User: Here are the sequences of an RNA-binding protein from Bacteroidota, possibly just one domain, and a nanobody designed against it.

Target: MKSKIRKFEPQSVSKVLDEIIQSKALNNGITNARINELWFKLMGNNIFNYTEKISLKGKTLFVSLNNAALREELNYGKERIKKMINDQLGKETIGKVVLC

Starting nanobody: QVQLVESGGGLVQAGGSLRLACIASGRTSSINAVAWFRQAPGKEREFVAAINFVLEVTYYGESVKGRFTISRDNAKNTVYLQMNRLKPEDTAVYFCAASTAKVGLLRNQNIYDFWGQGTQVTVSS

Backbone model:
């Protein structure tokens, strides 16, 4: 039984690059939205009033908080925060948590 | 729904140790943090220590850091405050308090919904 012959159509370098960029952007967007949802689910609704911005850059999760005392409080627990989010994602998406 | 009972208070000489217990009963599964506060006569209530069950971390007031240790029983219904190298200025009524908040300003007494009746600790010179 013969395997299915792949269709070989030349694509421009520009089109291939666009498809790679769009696919990576979509995956990053889905991951960022999921992490944002998980932050509030796992930390509770009180954290909403203190959270200014959440962004994942590479494997580093940046969370901007508008209260210095809370930032210090959570900083003691950042390894636990990392584990809780990664457990929900099912893989080690986050390598480091930075509270800023 | 949640009841907190403190025990272990008493009279001790300066330099000594006491171990306080905060025993919770009722619907304790909703509790995410426990703290100890203290109040000396004529003074405002002061934060002593807290343990956050969600983040699995402990917090201490500056005046007790290095001398006091807060810990949780594996059964998850008792929180201890080990007080070492006690000073006369540690004399106060000690209260345990519990919160359902997963995070928040744990030093702020207003986040705690349940409070014990308090136990007297007296440190003589």
């Amino acid at each position: 039984m013969k395997s299915k012959i792949r269709k070989f159509e030349p694509q421009s370098v520009s089109k291939v690059l666009d498809e790679i960029i769009q696919s990576k952007a979509l995956n990053n967007g889905i991951t960022n939205a999921r992490i944002n949802e998980l932050w509030f689910k796992l930390m509770g609704n009180n954290i909403f009033n203190y959270t200014e911005k959440i962004s994942l850059k590479g494997k580093t999760l940046f969370v901007s908080l508008n209260n210095a005392a809370l930032r210090e409080e959570l900083n003691y627990g950042k390894e636990r925060i990392k584990k809780m989010i990664n457990d929900q994602l099912g893989k080690e998406t986050i390598g480091k948590v930075v509270l800023c | 729904q949640v009841q907190l009972v403190e025990s272990g208070g008493g009279l001790v000489q300066a330099g000594g140790s006491l171990r306080l217990a905060c025993i919770a009963s009722g619907r304790t599964s909703s509790i995410n943090a426990v703290a100890w506060f203290r109040q000396a006569p004529g003074k405002e209530r002061e934060f002593v220590a807290a343990i956050n069950f969600v983040l699995e971390v402990t917090y201490y007031g500056e005046s007790v850091k290095g001398r006091f240790t807060i810990s949780r029983d594996n059964a998850k219904n008792t929180v201890y405050l080990q007080m070492n190298r006690l000073k006369p200025e540690d004399t106060a009524v000690y209260f345990c308090a519990a919160s359902t908040a997963k995070v928040g300003l744990l030093r702020n007494q207003n986040i705690y919904d349940f409070w014990g009746q308090g136990t007297q600790v007296t440190v003589s010179s």

Where do they meet?

Advisor: No experiment backs what follows: structures and outcomes alike are predictions. Numbering runs sequentially along each chain, not by an antibody scheme.

The target site is mostly helical. One stretch supplies K41, L42, M43, loop residues G44, N46 and I47, and then Y50. Another runs from loop residue N67 through L70, E73, L74, Y76, G77, R80 and I81 to M84. The binder positions discussed here are 54–59, in CDR2, and 101–111, in CDR3.

In CDR2, L55 lies against the target's M43 and I81, E56 forms a salt bridge with R80, and Y59 hydrogen-bonds to the backbone of E73. In CDR3, V103 meets the hydrophobic M43, I47 and L74. Each mutant is compared with the parent, the best design up to that point.

User: What does K102→R/R107→K do?

Advisor: The calculation favors it, and it becomes the parent. K102 hydrogen-bonds to the backbone of the target's K41. Arginine bonds to L42's backbone instead and rests against that residue, keeping the contacts with M43 and G44. Its broad guanidinium group may suit the carbonyls at this helix end. K107 only grazes E73, where R107 has no lasting contact, but neither substitution is isolated.

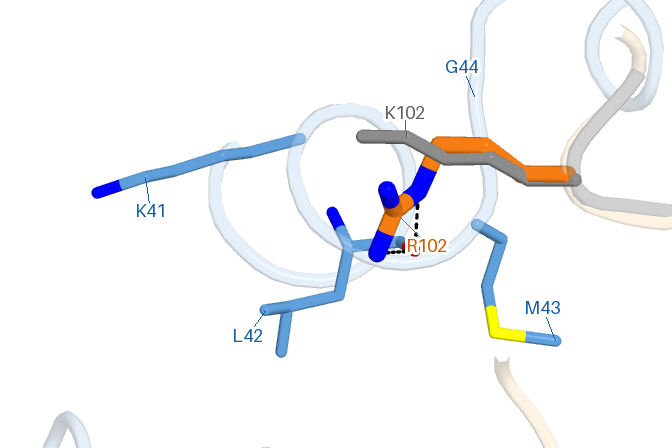
K102→R beside target K41, L42, M43 and G44, with the old side chain gray, the new one orange and target residues blue. Throughout, dashed lines are the polar contacts of just the one model drawn; the text follows the consensus of the predictions, so the two can differ.

User: And R102→L?

Advisor: The predicted effect is strongly negative. Leucine still meets the target's M43 and G44, but its side chain cannot donate the hydrogen bond to L42. Binder V54 also loses its backbone bond to R80. Hydrophobic contact alone seems insufficient here.

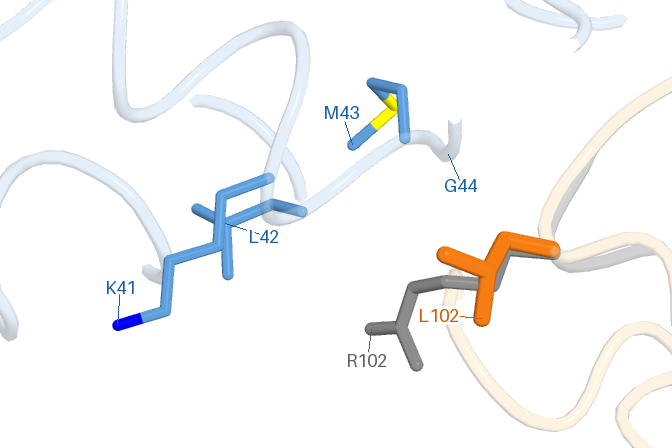
R102→L with target K41, L42, M43 and G44.

User: How does G104→L fare?

Advisor: It is predicted to be very damaging. Glycine only brushes the target's N46, L70 and E73. Leucine settles against N46 and Y50, and binder L105 gains a backbone bond to E73, but V103 loses its backbone bond to N46 and its contact with I47. The added bulk probably displaces its neighbor.

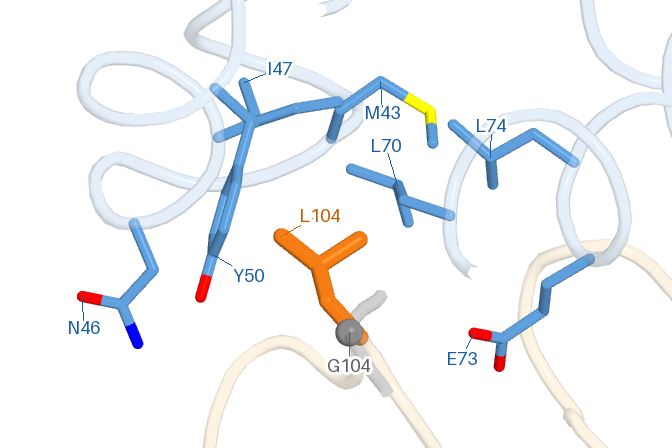
G104→L among target M43, N46, I47, Y50, L70, E73 and L74.

User: What about V57→W?

Advisor: The calculation strongly disfavors it. Valine lies against the target's Y76, whereas tryptophan meets E73, L74 and G77, and binder V54 loses its bond to R80. The large ring may shift CDR2 along the helix.

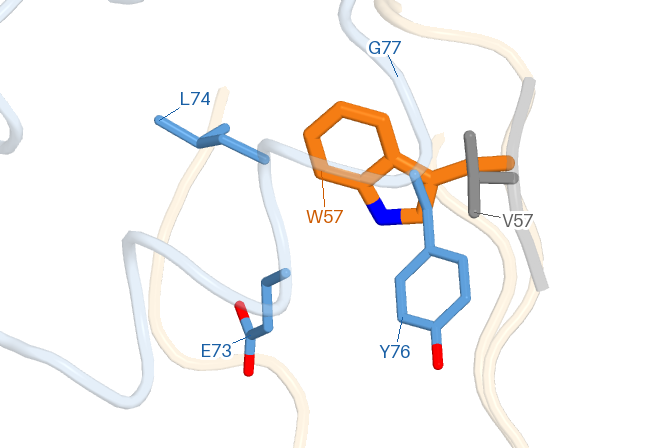
V57→W with target E73, L74, Y76 and G77.

User: What happens with A101→N/R102→F?

Advisor: The predicted effect is large and negative. Where alanine grazes the target's N46, N101 bonds backbone to backbone with N45 and N46. F102 trades arginine's contacts around L42 for N46, I47, Y50 and L70. Binder L105 gains a bond to E73, but V103 loses N46 and I47, and Y59 leaves Y76. The new contacts apparently cannot repay that rearrangement.

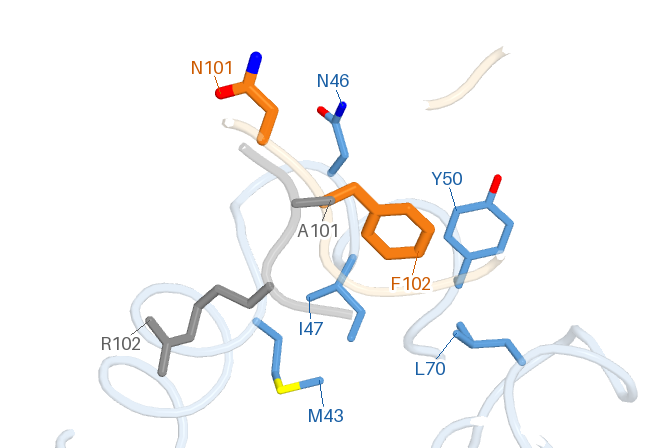
A101→N/R102→F near target M43, N46, I47, Y50 and L70, with the old binder laid onto the new pose.

User: And L55→Y/R102→Q?

Advisor: It is heavily disfavored, and the calculation finds no reliable binding arrangement. Tyrosine may crowd leucine's place against the target's M43 and I81, while glutamine lacks the charge and reach that arginine brings to L42. Either could be responsible.

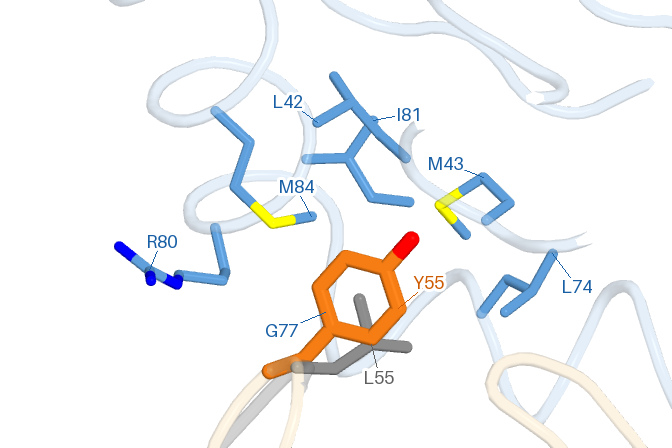
L55→Y laid onto the parent's pose, near target L42, M43, L74, G77, R80, I81 and M84.

User: How about L55→I/V103→Q?

Advisor: This pair is predicted to be severely damaging, and the nanobody's placement becomes uncertain. Both original residues touch the target's M43. Isoleucine branches closer to the backbone than leucine, and glutamine brings a polar amide to valine's greasy site by I47 and L74. Their effects cannot be separated.

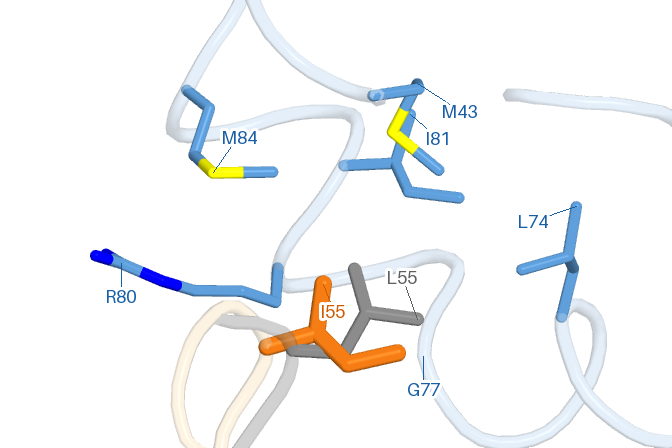
L55→I laid onto the parent's pose, near target M43, L74, G77, R80, I81 and M84.

User: What does L105→F do?

Advisor: It is predicted to be advantageous and becomes the parent. Leucine touches the target's A69 and L70. Phenylalanine keeps L70, reaches Y50 and N67, and bonds through its backbone to E73. Binder G104 also gains a backbone bond to E73, and L55 picks up G77. The flat ring seems to fill this patch better, seating the loop against E73.

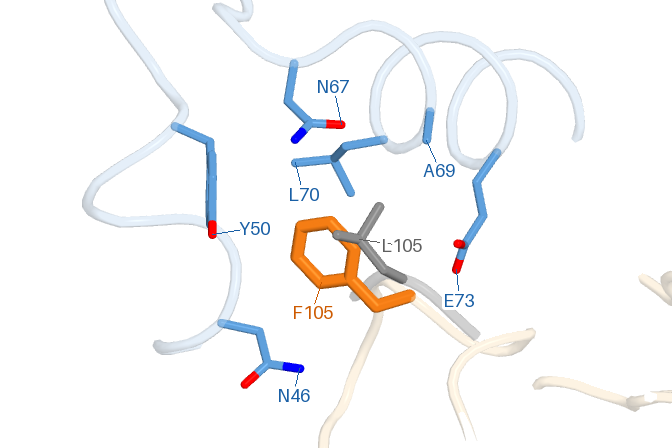
L105→F with target N46, Y50, N67, A69, L70 and E73.

User: And V54→A/T58→V?

Advisor: The calculation disfavors it by a wide margin. A54 keeps the backbone bond to the target's R80 but loses valine's contact with M84. Position 58 has no persistent contact before or after. Binder L55 also leaves G77, and R102 loses its L42 bond and M43 contact, so the disturbance reaches both loops.

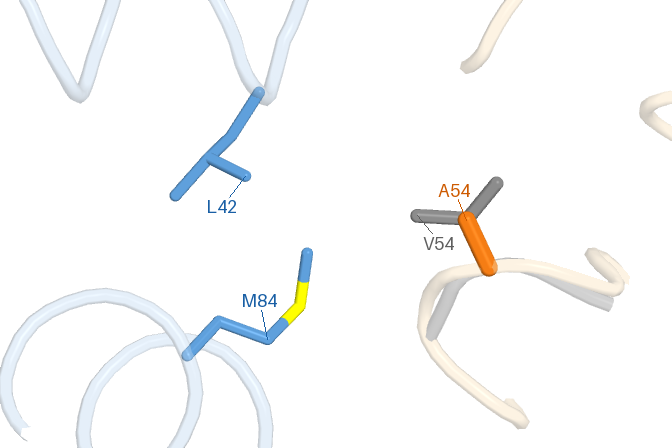
V54→A beside target L42 and M84.

User: What about L55→Y/L106→T?

Advisor: The predicted effect is sharply negative, with no dependable model of the complex. In the parent, L55 fits against the target's M43, G77 and I81, while L106 lies against E73 and bonds to it through the backbone. A bulkier residue at 55 or a shorter, polar one at 106 could upset that fit.

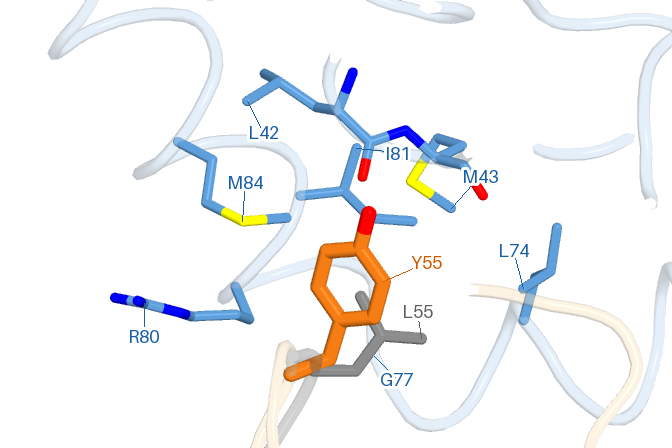
L55→Y laid onto the parent's pose, near target L42, M43, L74, G77, R80, I81 and M84.

User: How does V57→A/V103→P fare?

Advisor: It is disfavored by the calculation. A57 still touches the target's Y76. P103 merely grazes I47, giving up valine's contacts with M43 and L74 and its backbone bond to N46; proline has no amide hydrogen to donate. Binder R102 and G104 lose their hydrogen bonds too, and L55 leaves G77. Proline is the likelier cause, though it is not isolated.

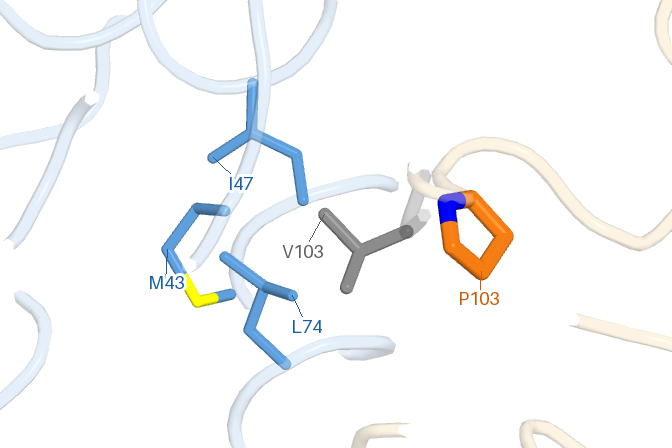
V103→P with target M43, I47 and L74.

User: And F105→Y?

Advisor: It is predicted to be highly damaging. Tyrosine touches only the target's A69, losing Y50, N67, L70 and the backbone bond to E73, while binder L55 leaves G77. The added hydroxyl probably finds no room or partner where phenylalanine sits.

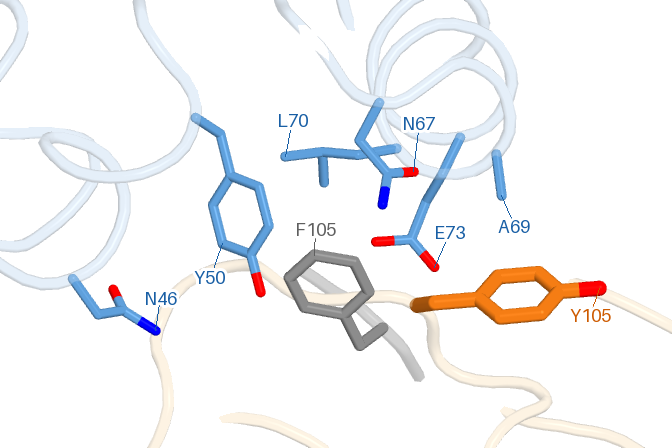
F105→Y with target N46, Y50, N67, A69, L70 and E73.

User: What happens with V54→L/A101→I?

Advisor: It is predicted to be tolerated, performing about like the parent, which stays. L54 keeps the backbone bond to the target's R80 but not the M84 contact. I101 presses against N46, which alanine only skims, and binder L55 loses M43. Gains and losses may cancel, and touching M84 appears not to be essential.

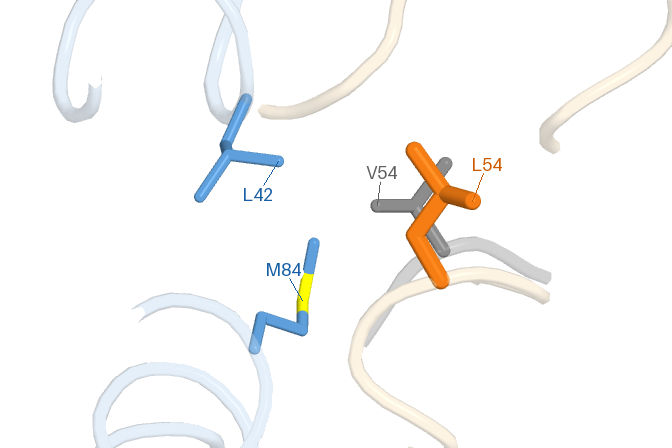
V54→L beside target L42 and M84.

User: How about L55→I/R102→S?

Advisor: The calculation strongly disfavors it. I55 keeps the target's M43, G77 and I81 and adds L74. S102 still bonds to L42's backbone but lacks arginine's side-chain packing along L42, M43 and G44, and binder V54 loses its R80 bond. The hydrogen bond at 102 may not suffice by itself, although isoleucine could share the blame.

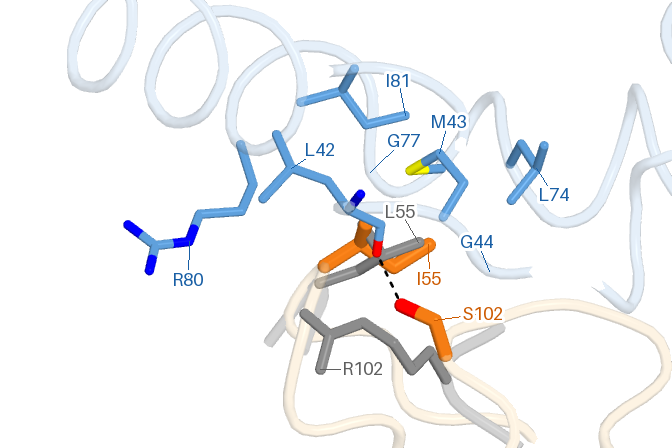
L55→I/R102→S with target L42, M43, G44, L74, G77, R80 and I81.

User: And R102→Y?

Advisor: The predicted effect is negative. Tyrosine abandons the target's L42, M43 and G44 for N46. Binder A101 gains a backbone bond to N46 and L55 reaches L74, but V103 loses both of those partners and V54 loses its R80 bond. The ring seems to pull the loop into a poorer arrangement.

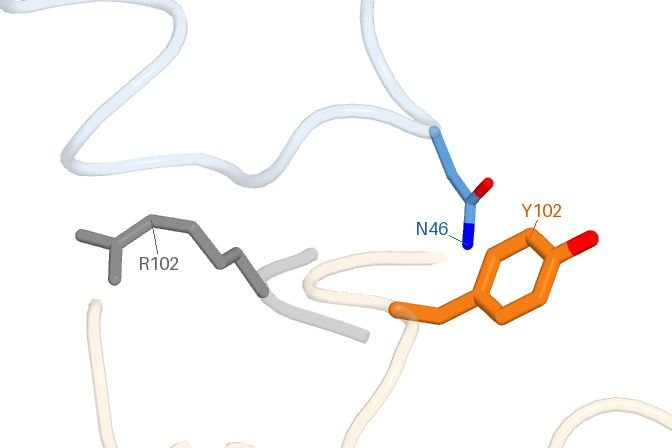
R102→Y beside target N46, with the old binder laid onto the new pose.

User: What does L55→Y/G104→D do?

Advisor: It is predicted to be very damaging, and no trustworthy pose emerges. Tyrosine again replaces the leucine at the target's M43, G77 and I81. Aspartate adds bulk and negative charge where glycine's backbone bonds to the acidic E73. Crowding and repulsion are both plausible.

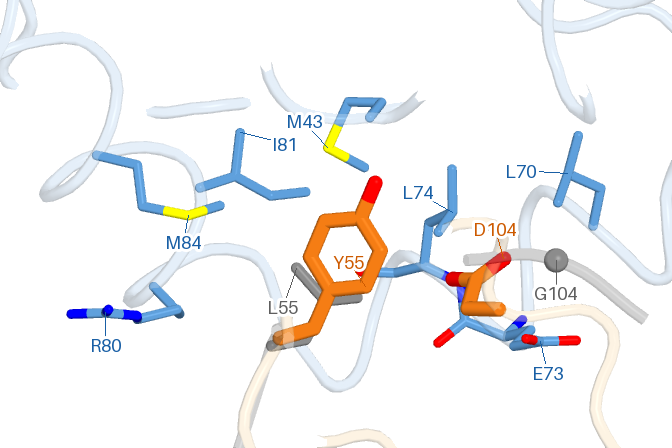
L55→Y/G104→D laid onto the parent's pose, near target M43, L70, E73, L74, R80, I81 and M84.

User: What about V54→G?

Advisor: The calculation heavily disfavors it and cannot place the nanobody with confidence. Valine touches the target's M84 and bonds through its backbone to R80. Since the L54 mutant is tolerated without M84, glycine's flexibility or lack of hydrophobic bulk is a likelier explanation than that contact alone.

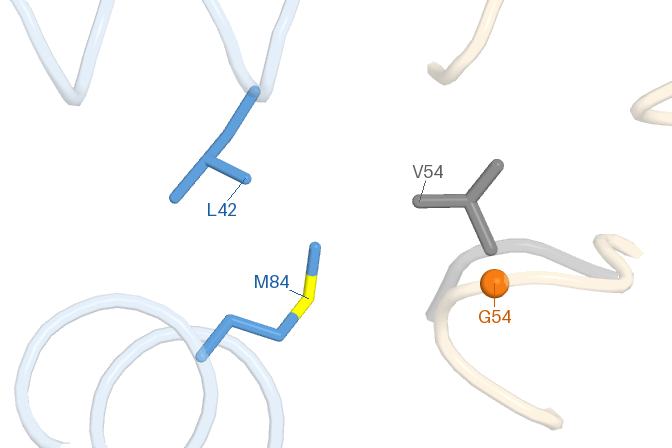
V54→G beside target L42 and M84.

User: How does Y59→P/G104→E fare?

Advisor: The predicted effect is strongly negative, and the binding mode is unresolved. Proline removes the tyrosine that lies against the target's E73 and Y76 and bonds to E73's backbone. Glutamate puts a like charge near E73 in place of glycine. Either could loosen the hold on this helix.

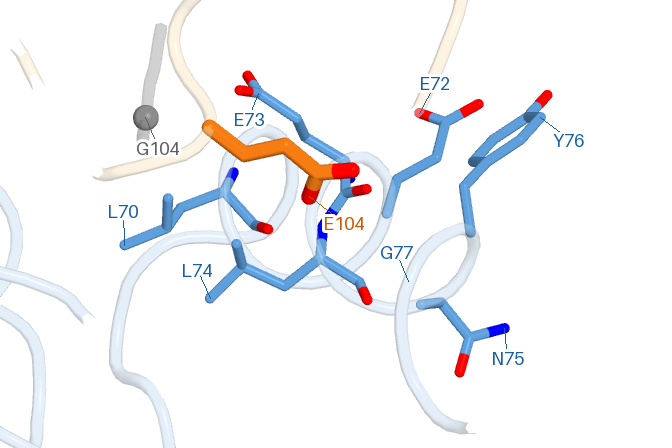
G104→E laid onto the parent's pose, near target L70, E72, E73, L74, N75, Y76 and G77.

User: And A101→I/I111→V?

Advisor: It is favored by the calculation and becomes the parent. I101 only brushes the target's N46, as alanine does, and position 111 stays off the target. The contacts do not explain the gain, and neither substitution can be credited separately.

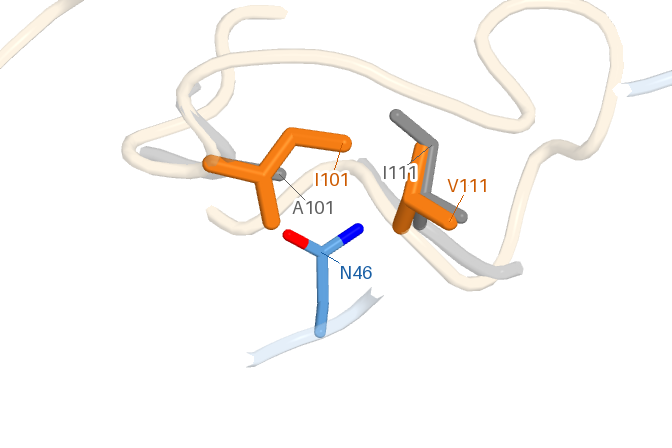
A101→I/I111→V with target N46.

User: Which design is best overall?

Advisor: That mutant, which carries A101→I/K102→R/L105→F/R107→K/I111→V. The calculation favors it greatly over the start and models its interface confidently.

Final nanobody: QVQLVESGGGLVQAGGSLRLACIASGRTSSINAVAWFRQAPGKEREFVAAINFVLEVTYYGESVKGRFTISRDNAKNTVYLQMNRLKPEDTAVYFCAASTIRVGFLKNQNVYDFWGQGTQVTVSS

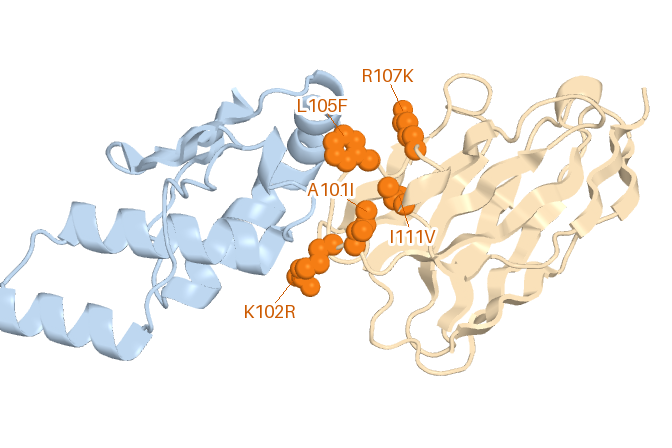
The final complex, with the target pale blue, the binder pale orange and side chains that differ from the start as orange spheres.

User: So what does this target want from a binder?

Advisor: In CDR3, the predictions favor arginine at 102, which both bonds to the target's L42 backbone and lies along L42 and M43. They favor compact, hydrophobic V103 against M43, I47 and L74, glycine at 104, and phenylalanine at 105 against Y50, N67 and L70. The backbones of 104, 105 and 106 all bond to the target's E73, making it a central anchor.

In CDR2, the preferred design has an aliphatic residue at 54 with its backbone bonded to the target's R80, leucine at 55 against M43, G77 and I81, and a small side chain at 57 by Y76. Y59 holds E73 and Y76, while E56 pairs with R80, though that salt bridge is never tested.

The predictions argue against glycine at 54, tryptophan at 57, leucine or tyrosine at 102, bulk at 104 and a ring hydroxyl at 105. Replacing L55, Y59, V103 or L106, or putting an acid at 104, also fares poorly, but only paired substitutions support this. New contacts tend not to help when they displace the hydrogen bonds to the target's L42, N46, E73 and R80.